The binder covers a mostly helical surface of an LprI family lysozyme inhibitor from Methylophaga, where a hydrophobic patch is bordered by acidic side chains and polar loops. It is a three-helix minibinder of 94 residues, with helices 2 and 3 lying across the patch. The structures and outcomes described here are a model's predictions, plausible but not checked by experiment.

Target sequence: MRKTVLVMMGMGLISSIAHAESETHPCQSASDEKSMYDCLQQELKQAETKLSDVYDRLETRYKEDASELMDNPSQADYLAKAQDAWHQYRQTSCDFETYESRTGTGFGSIYTACLLEKTQQRTNYLQWFVDNP

Starting binder: MSEIARYLQRYQESFDRYAAAKESLPNASLEAVETYLQFLRQQLIAILNVLLARQDADADSEEYQELKRLFYRLAKLLSDAERQYRERRRQQQQ

A model of the two together, with the target as the first chain:
Amino acid sequence: MRKTVLVMMGMGLISSIAHAESETHPCQSASDEKSMYDCLQQELKQAETKLSDVYDRLETRYKEDASELMDNPSQADYLAKAQDAWHQYRQTSCDFETYESRTGTGFGSIYTACLLEKTQQRTNYLQWFVDNP
Amino acid sequence: MSEIARYLQRYQESFDRYAAAKESLPNASLEAVETYLQFLRQQLIAILNVLLARQDADADSEEYQELKRLFYRLAKLLSDAERQYRERRRQQQQ
Repeated sequence: MRKTVLVMMGMGLISSIAHAESETHPCQSASDEKSMYDCLQQELKQAETKLSDVYDRLETRYKEDASELMDNPSQADYLAKAQDAWHQYRQTSCDFETYESRTGTGFGSIYTACLLEKTQQRTNYLQWFVDNP
Repeated sequence: MSEIARYLQRYQESFDRYAAAKESLPNASLEAVETYLQFLRQQLIAILNVLLARQDADADSEEYQELKRLFYRLAKLLSDAERQYRERRRQQQQ
């Protein structure tokens, strides 16, 4: 009766040794769920701060442009609407993407990783406009 | 073969073995089920580390997106197996 499980354990031992890959990233030293979650939460906070900084730089530029051109609605107004829509998209998309794992171990890390990825993507998207006035 | 394609192949093969092994869990000892769950948790962290490390270089690649889908499938496999384990523990306590 235990023979079937023992065979699977043998295969698992070859593949399942939780070993940090040789890749470099901010959370590479996290080896369990709690440490991964804590690391990802800190990374998310930093990513959200960076996004806020990039957004504020664009907002300032486009408000200066709007004041000079008397635009209404201005590009700053559309930026604000796009950011609000993006924030809703981030939250609802991650609820959707992670739904089937929501009761399992590691969900906090899975969900936080989803938020982090989308926040970094949004930051990169807005950064292009900073770099290409 | 690219690095991301090698990761995908490795973790897909591992997933297939763990998914097949789940059919044996209802008849396995609780200790064996607990060991199976621990291996899945380790694999989930391992794939997540790869996804985090390779995002900047590989996010647009088909292999990266397949690995991300595999990550979610593994998370579901773990969640389902944990639910089964909890129900089995609850019934033994009645």

Each design is made from, and compared with, the best one so far, called the parent.

## Design 1

What happens when binder Arg41, in helix 2, changes to Asn? Predicted binding is much weaker. Arginine rests against the target's Thr105, whereas asparagine only grazes the target's Glu33, and the binder shifts. The shorter side chain probably lacks the reach, and the starting binder remains the parent.

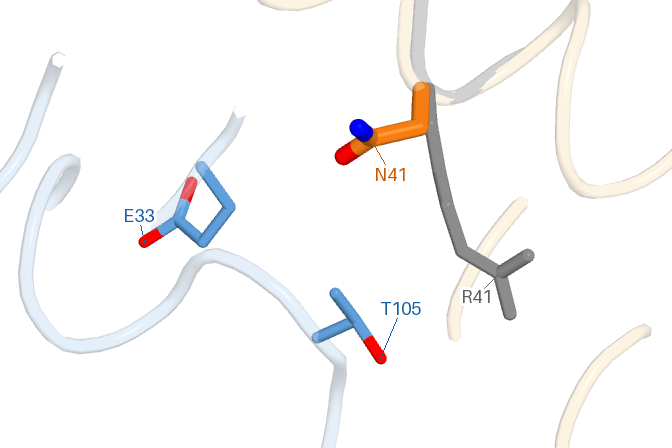
Arg41 to Asn, with the old side chain gray, the new one orange, and target Glu33 and Thr105 blue. Only one of the repeated predictions is pictured each time, with dashes for its possible hydrogen bonds; a bond that most other predictions lack is treated as absent in the text.

## Design 2

How does changing binder Arg41 to Ser fare? It is predicted to diminish binding, so the parent stays. Serine gives up target Thr105 and finds no lasting partner, again suggesting that length matters here.

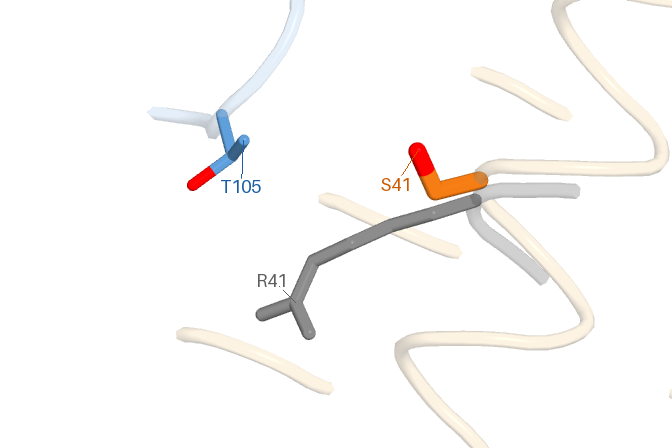
Arg41 to Ser, shown with target Thr105.

## Design 3

What if the binder takes Tyr11 to Val, Leu52 to Phe and Lys76 to Gly? The result is a large predicted loss, and none is kept. Val11 loses a hydrogen bond to target Glu21, and Gly76 a salt bridge to target Glu100. Phe52 keeps leucine's contacts with target His25 and Leu40 and adds Ala113 and Leu116, while the binder moves. The extra packing may not repay the lost polar contacts, or the ring may itself fit poorly.

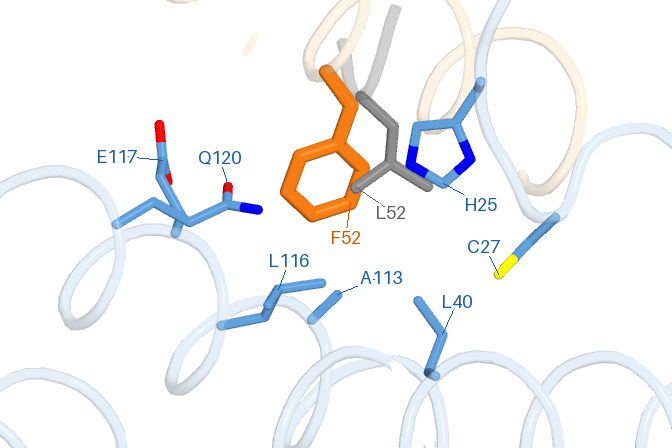
Leu52 to Phe among target His25, Leu40, Ala113 and Leu116.

## Design 4

How does the binder respond to Ala21 to Tyr, Val50 to His and Tyr72 to Arg? Predicted binding is reduced, and the parent stands. In helix 3, Tyr72 hydrogen-bonds to target Glu97 and lies against target Ile110; arginine, despite its complementary charge, hardly meets Glu97. His50 loses valine's contact with target Glu21. These losses seem to outweigh a new hydrogen bond from Tyr21 to the backbone of target Gly10.

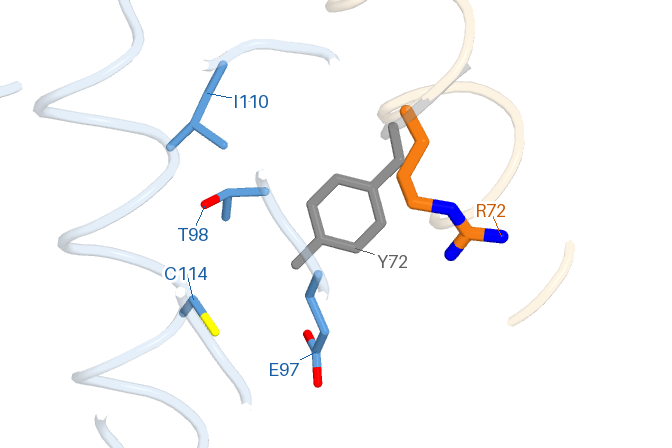
Tyr72 to Arg, with target Glu97 and Ile110.

## Design 5

What comes of binder Ser24 to Ile, Arg41 to Thr and Ser79 to His? The set is predicted to be very harmful and is dropped. His79 preserves serine's hydrogen bond to target Thr103 and adds packing there, but Ile24 loses target Met8 and Thr41 loses target Thr105. The earlier single substitutions make removal of Arg41 a likely contributor.

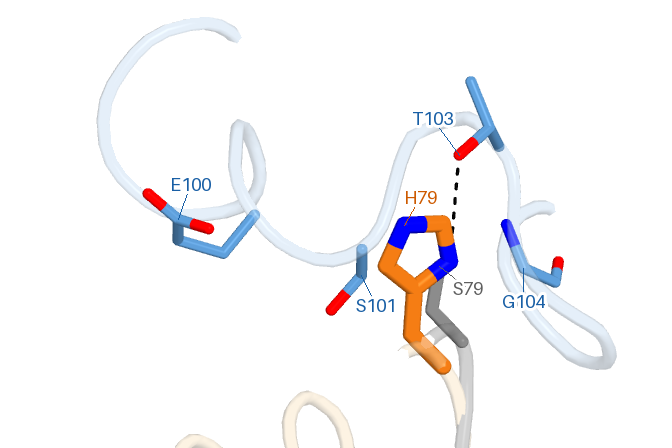
Ser79 to His near target Ser101, Thr103 and Gly104.

## Design 6

Where do Arg17 to Lys, Ser29 to Gln and Val50 to Gly leave the binder? Predicted binding is weaker, so the parent is retained. Lys17 and Gln29 pick up target Leu13 and Thr4, respectively, while Gly50 loses target Glu21. Binder Gln55 also loses its hydrogen bond to target Gln120. Glycine's flexibility may additionally unsettle helix 2.

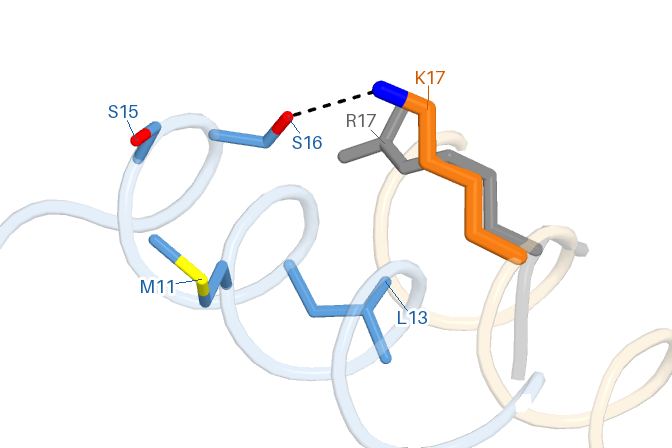
Arg17 to Lys beside target Met11 and Leu13.

## Design 7

What is the effect of binder Ser29 to Glu, Tyr72 to Arg and Ser79 to Asn? They are predicted to diminish binding sharply and are set aside. Glu29, in a loop, has no stable partner, and Asn79 adds a hydrogen bond to the backbone of target Gly104. As in design 4, Arg72 forfeits the tyrosine's contacts and binder Lys76 loses its salt bridge, which suggests a shared cause.

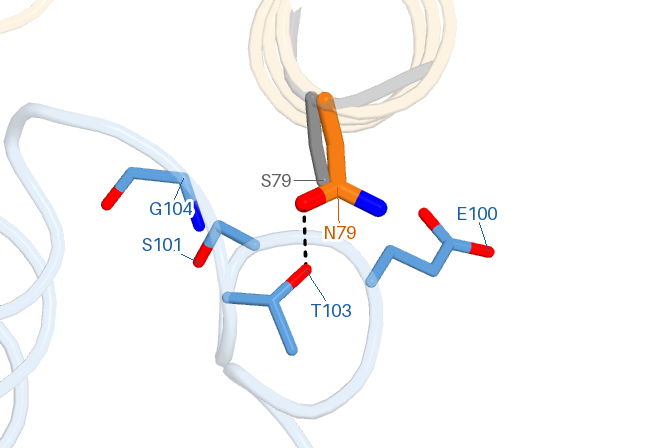
Ser79 to Asn, with target Thr103 and Gly104.

## Design 8

How do binder Tyr7 to Phe, Gln43 to Glu and Leu52 to Ile turn out? Predicted binding is greatly reduced, leaving the parent in place. Lacking a hydroxyl, Phe7 loses the hydrogen bond to target Glu23. Ile52 leaves target His25 and only brushes Leu40, perhaps because branching near the backbone changes its fit. Glu43 scarcely meets the target.

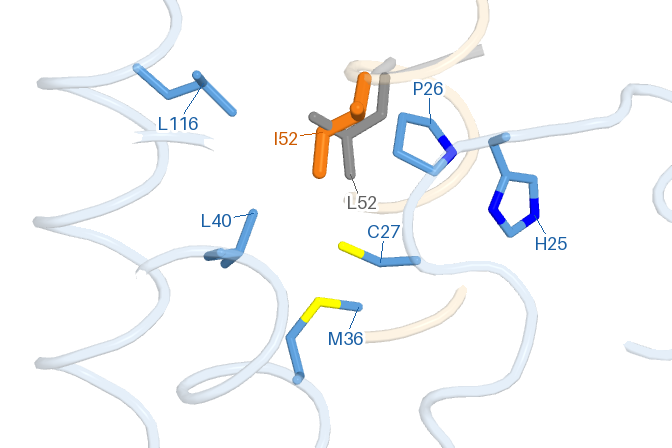
Leu52 to Ile among target His25, Met36 and Leu40.

## Design 9

What happens when binder Asn49, in helix 2, changes to Lys? This is predicted to boost binding greatly, and the design becomes the parent. Asparagine hydrogen-bonds to target His25. Lysine instead bonds to the backbone of target Gln28 and Ala30, lies against target Gln28 and Met36, and bonds to Gln28 through its own backbone. Its amine probably suits the loop's exposed carbonyls, while its carbon chain suits methionine. Elsewhere, binder Tyr7 and Arg10 gain hydrogen bonds to target His19, though binder Lys76 loses its salt bridge.

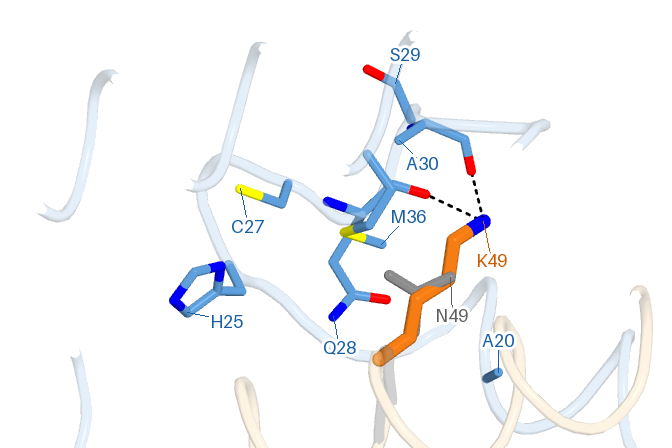
Asn49 to Lys, with target His25, Gln28, Ala30 and Met36.

## Design 10

What about changing the neighboring binder residue, Leu48, to Phe? A large predicted loss follows, so leucine stays. Leucine sits against target Met36, and the ring also reaches target Leu40, Ser109, Ile110 and Ala113. However, the binder shifts and helix 1 loses its bonds to target His19. The ring may be too bulky for this central site, however much it touches.

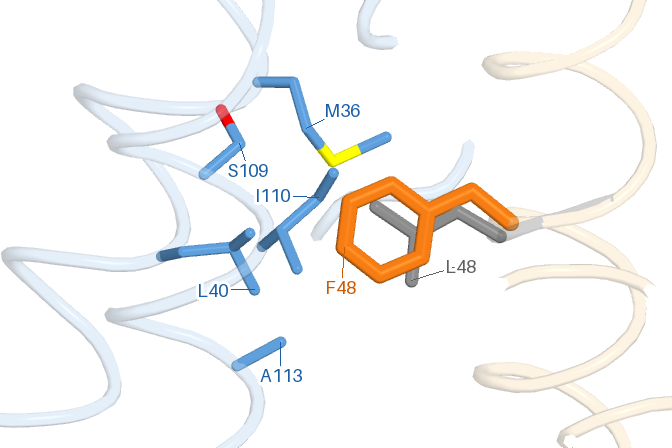
Leu48 to Phe near target Met36, Leu40 and Ile110, with the old binder overlaid on the new pose.

## Design 11

How does binder Ala53 to Met fare? Predicted binding is essentially unchanged, and the parent is kept. Alanine, in helix 2, touches target Glu23, while methionine only skims target His25 and Gln28. The longer side chain apparently finds no pocket to fill.

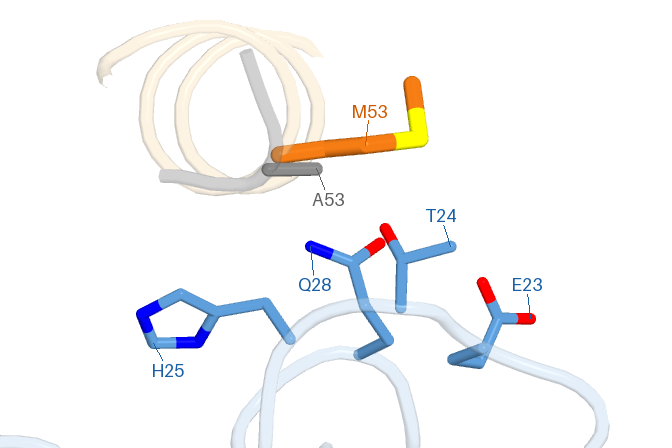
Ala53 to Met beside target Glu23, His25 and Gln28.

## Design 12

What if the binder takes Ile45 to Met, Leu52 to Ala and Ala53 to Lys? These helix 2 substitutions are predicted to be very harmful and are discarded. Met45 keeps target Asp32 and trades Glu33 for Ser31 and Met36, while Lys53 meets target His25. Ala52 touches target Pro26 in place of His25 and Leu40, possibly leaving part of the hydrophobic patch uncovered.

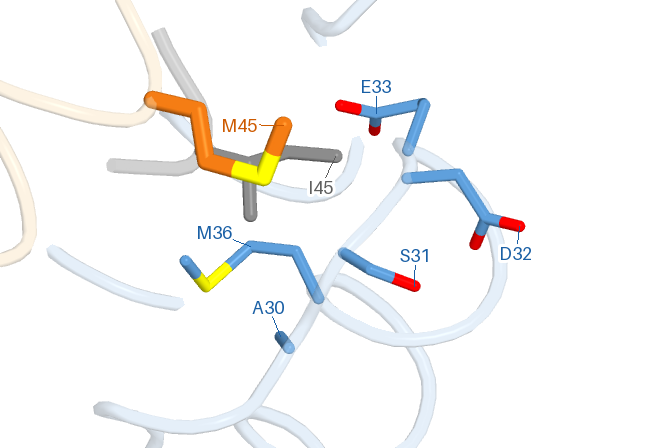
Ile45 to Met, with target Ser31, Asp32, Glu33 and Met36.

## Design 13

What follows from binder Arg41 to Asp, Gln55 to Arg and Lys76 to Tyr? The outcome is a predicted loss, and the parent stands. Arg55 retains the hydrogen bond to target Gln120 and adds contact with Glu117, and Tyr76 still rests on target Glu100. The likelier problem is Asp41, which gives up packing against target Glu33 and Thr105 and puts a negative charge near that glutamate.

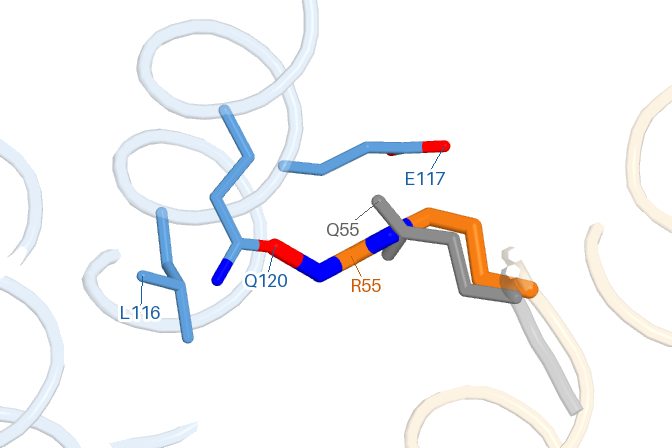
Gln55 to Arg near target Glu117 and Gln120.

## Design 14

How does the binder respond to Tyr7 to Gln, Arg41 to Ser and Lys49 to Asn? Predicted binding is far weaker, and none is carried forward. Asn49 returns to target His25, abandoning Gln28, Ala30 and Met36. Ser41 hydrogen-bonds to target Glu33 but loses Thr105, and Gln7 loses target Glu23. The result agrees with the single substitutions at binder positions 41 and 49.

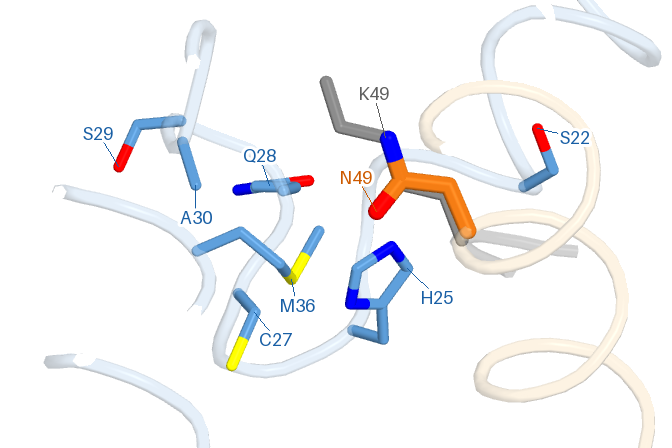
Lys49 to Asn among target His25, Gln28, Ala30 and Met36.

## Design 15

What comes of binder Arg10 to Ile, Ser14 to Arg and Ser79 to Ala? Predicted binding is improved, making this the new parent. In helix 3, Ala79 exchanges a hydrogen bond to target Thr103 for packing against Ser101. In helix 1, Ile10 loses target Ser15, Ser16 and His19, Arg14 has no lasting partner, and Tyr7 lets go of the target too. These contacts do not explain the gain, and no single substitution can be credited.

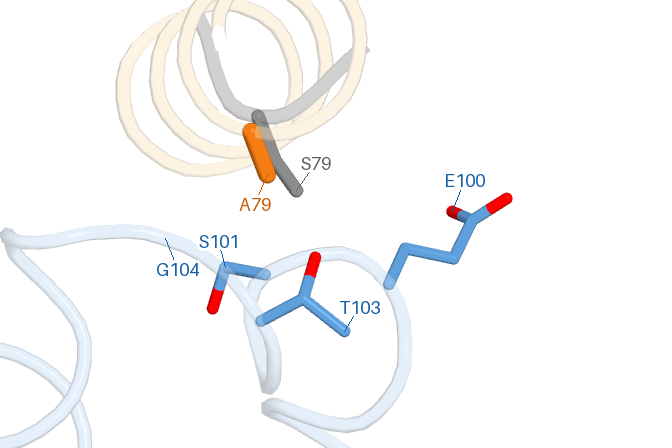
Ser79 to Ala, with target Ser101 and Thr103.

## Design 16

Where do Tyr7 to His, Arg54 to Tyr and Phe71 to Leu leave the binder? They are predicted to be harmless but no help, so the parent stays. Positions 7 and 54 have no firm target contact before or after. Leu71, in helix 3, lies against target Ile110 as phenylalanine does, suggesting that this contact needs no aromatic ring.

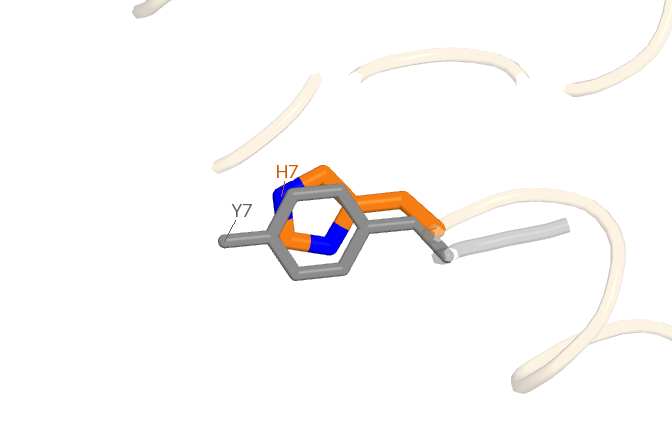
Tyr7 to His, with no target residue near enough to be drawn.

## Design 17

What is the effect of binder Asp56 to Thr, Leu78 to Val and Glu82 to Gln? Predicted binding is much reduced, and the set is dropped. Gln82 keeps glutamate's hydrogen bonds to target Thr105 but not its packing, and binder Arg41 goes from bonding with that threonine to resting against it. Position 56 stays off the target and position 78 remains marginal. A looser hold on this loop may contribute, though the contact changes are small for such a loss.

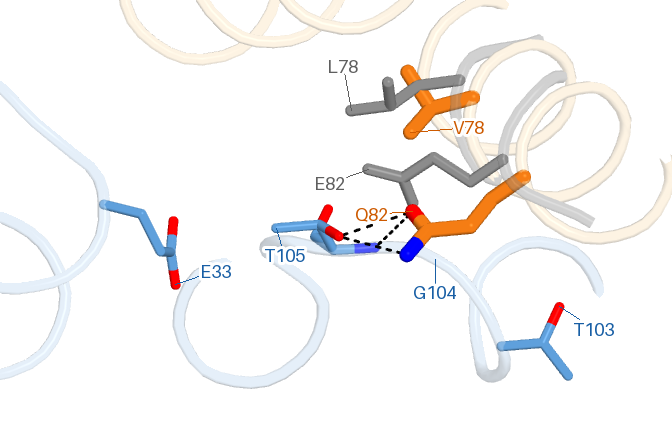
Glu82 to Gln and Leu78 to Val near target Glu33 and Thr105.

## Design 18

How do binder Ala53 to His, Asp56 to Thr and Tyr72 to Val turn out? They bring a large predicted loss, and the parent is retained. His53 settles against target His25, and Thr56 again has no partner. Val72 loses both target Glu97 and Ile110 as the binder shifts. The missing tyrosine is a plausible cause, although Thr56 is shared with the previous design and cannot be ruled out.

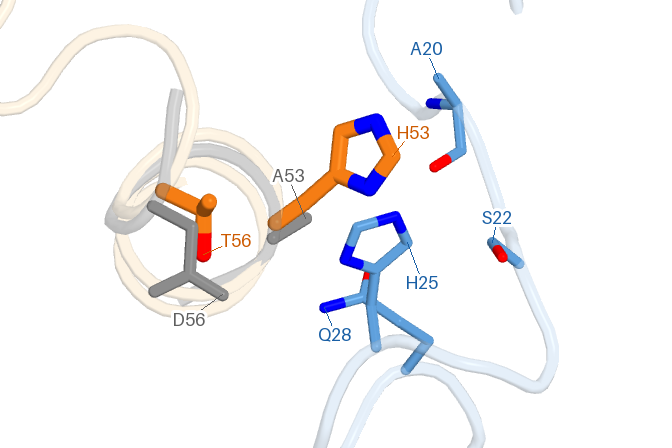
Ala53 to His and Asp56 to Thr with target His25 and Gln28, the old binder overlaid on the new pose.

## What the target wants

Design 15 is the best overall, with much stronger predicted binding than the starting binder. It carries Arg10 to Ile, Ser14 to Arg, Asn49 to Lys and Ser79 to Ala.

Final binder: MSEIARYLQIYQERFDRYAAAKESLPNASLEAVETYLQFLRQQLIAILKVLLARQDADADSEEYQELKRLFYRLAKLLADAERQYRERRRQQQQ

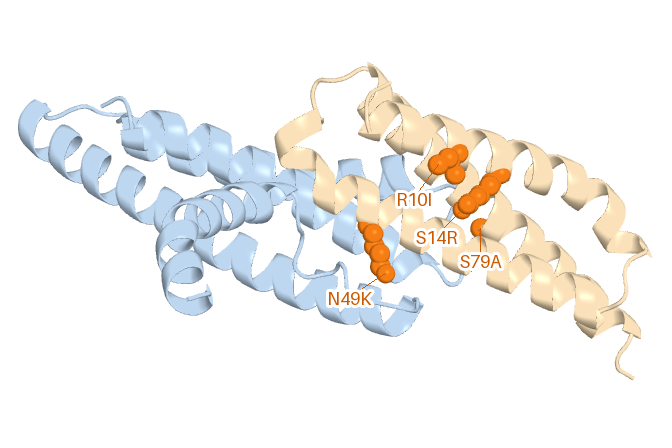
The final complex, with the target pale blue, the binder pale orange and the side chains that differ from the start as orange spheres.

The predictions favor an interface carried by binder helices 2 and 3, with a hydrophobic center. Binder Leu44 and Phe71 cover target Ile110, binder Leu48 meets target Met36 and Ala113, and binder Leu52 meets target His25 and Leu40. Leucine also appears acceptable at position 71.

Around that center, they favor long side chains with polar tips. The clearest cases are lysine at binder position 49, reaching the backbone of target Gln28 and Ala30, and arginine at 41, spanning target Glu33 and Thr105. Grouped substitutions give less direct support to binder Tyr72 against target Glu97 and Ile110, and to binder Glu82 at target Thr105. Binder Gln55 and Lys68 add polar links to target Gln120 and Glu117, respectively.

The predictions disfavor a short or acidic residue at binder position 41, phenylalanine at 48 and a return to asparagine at 49. Replacing binder Leu52 or Tyr72 also looks costly, although each is changed only alongside other substitutions.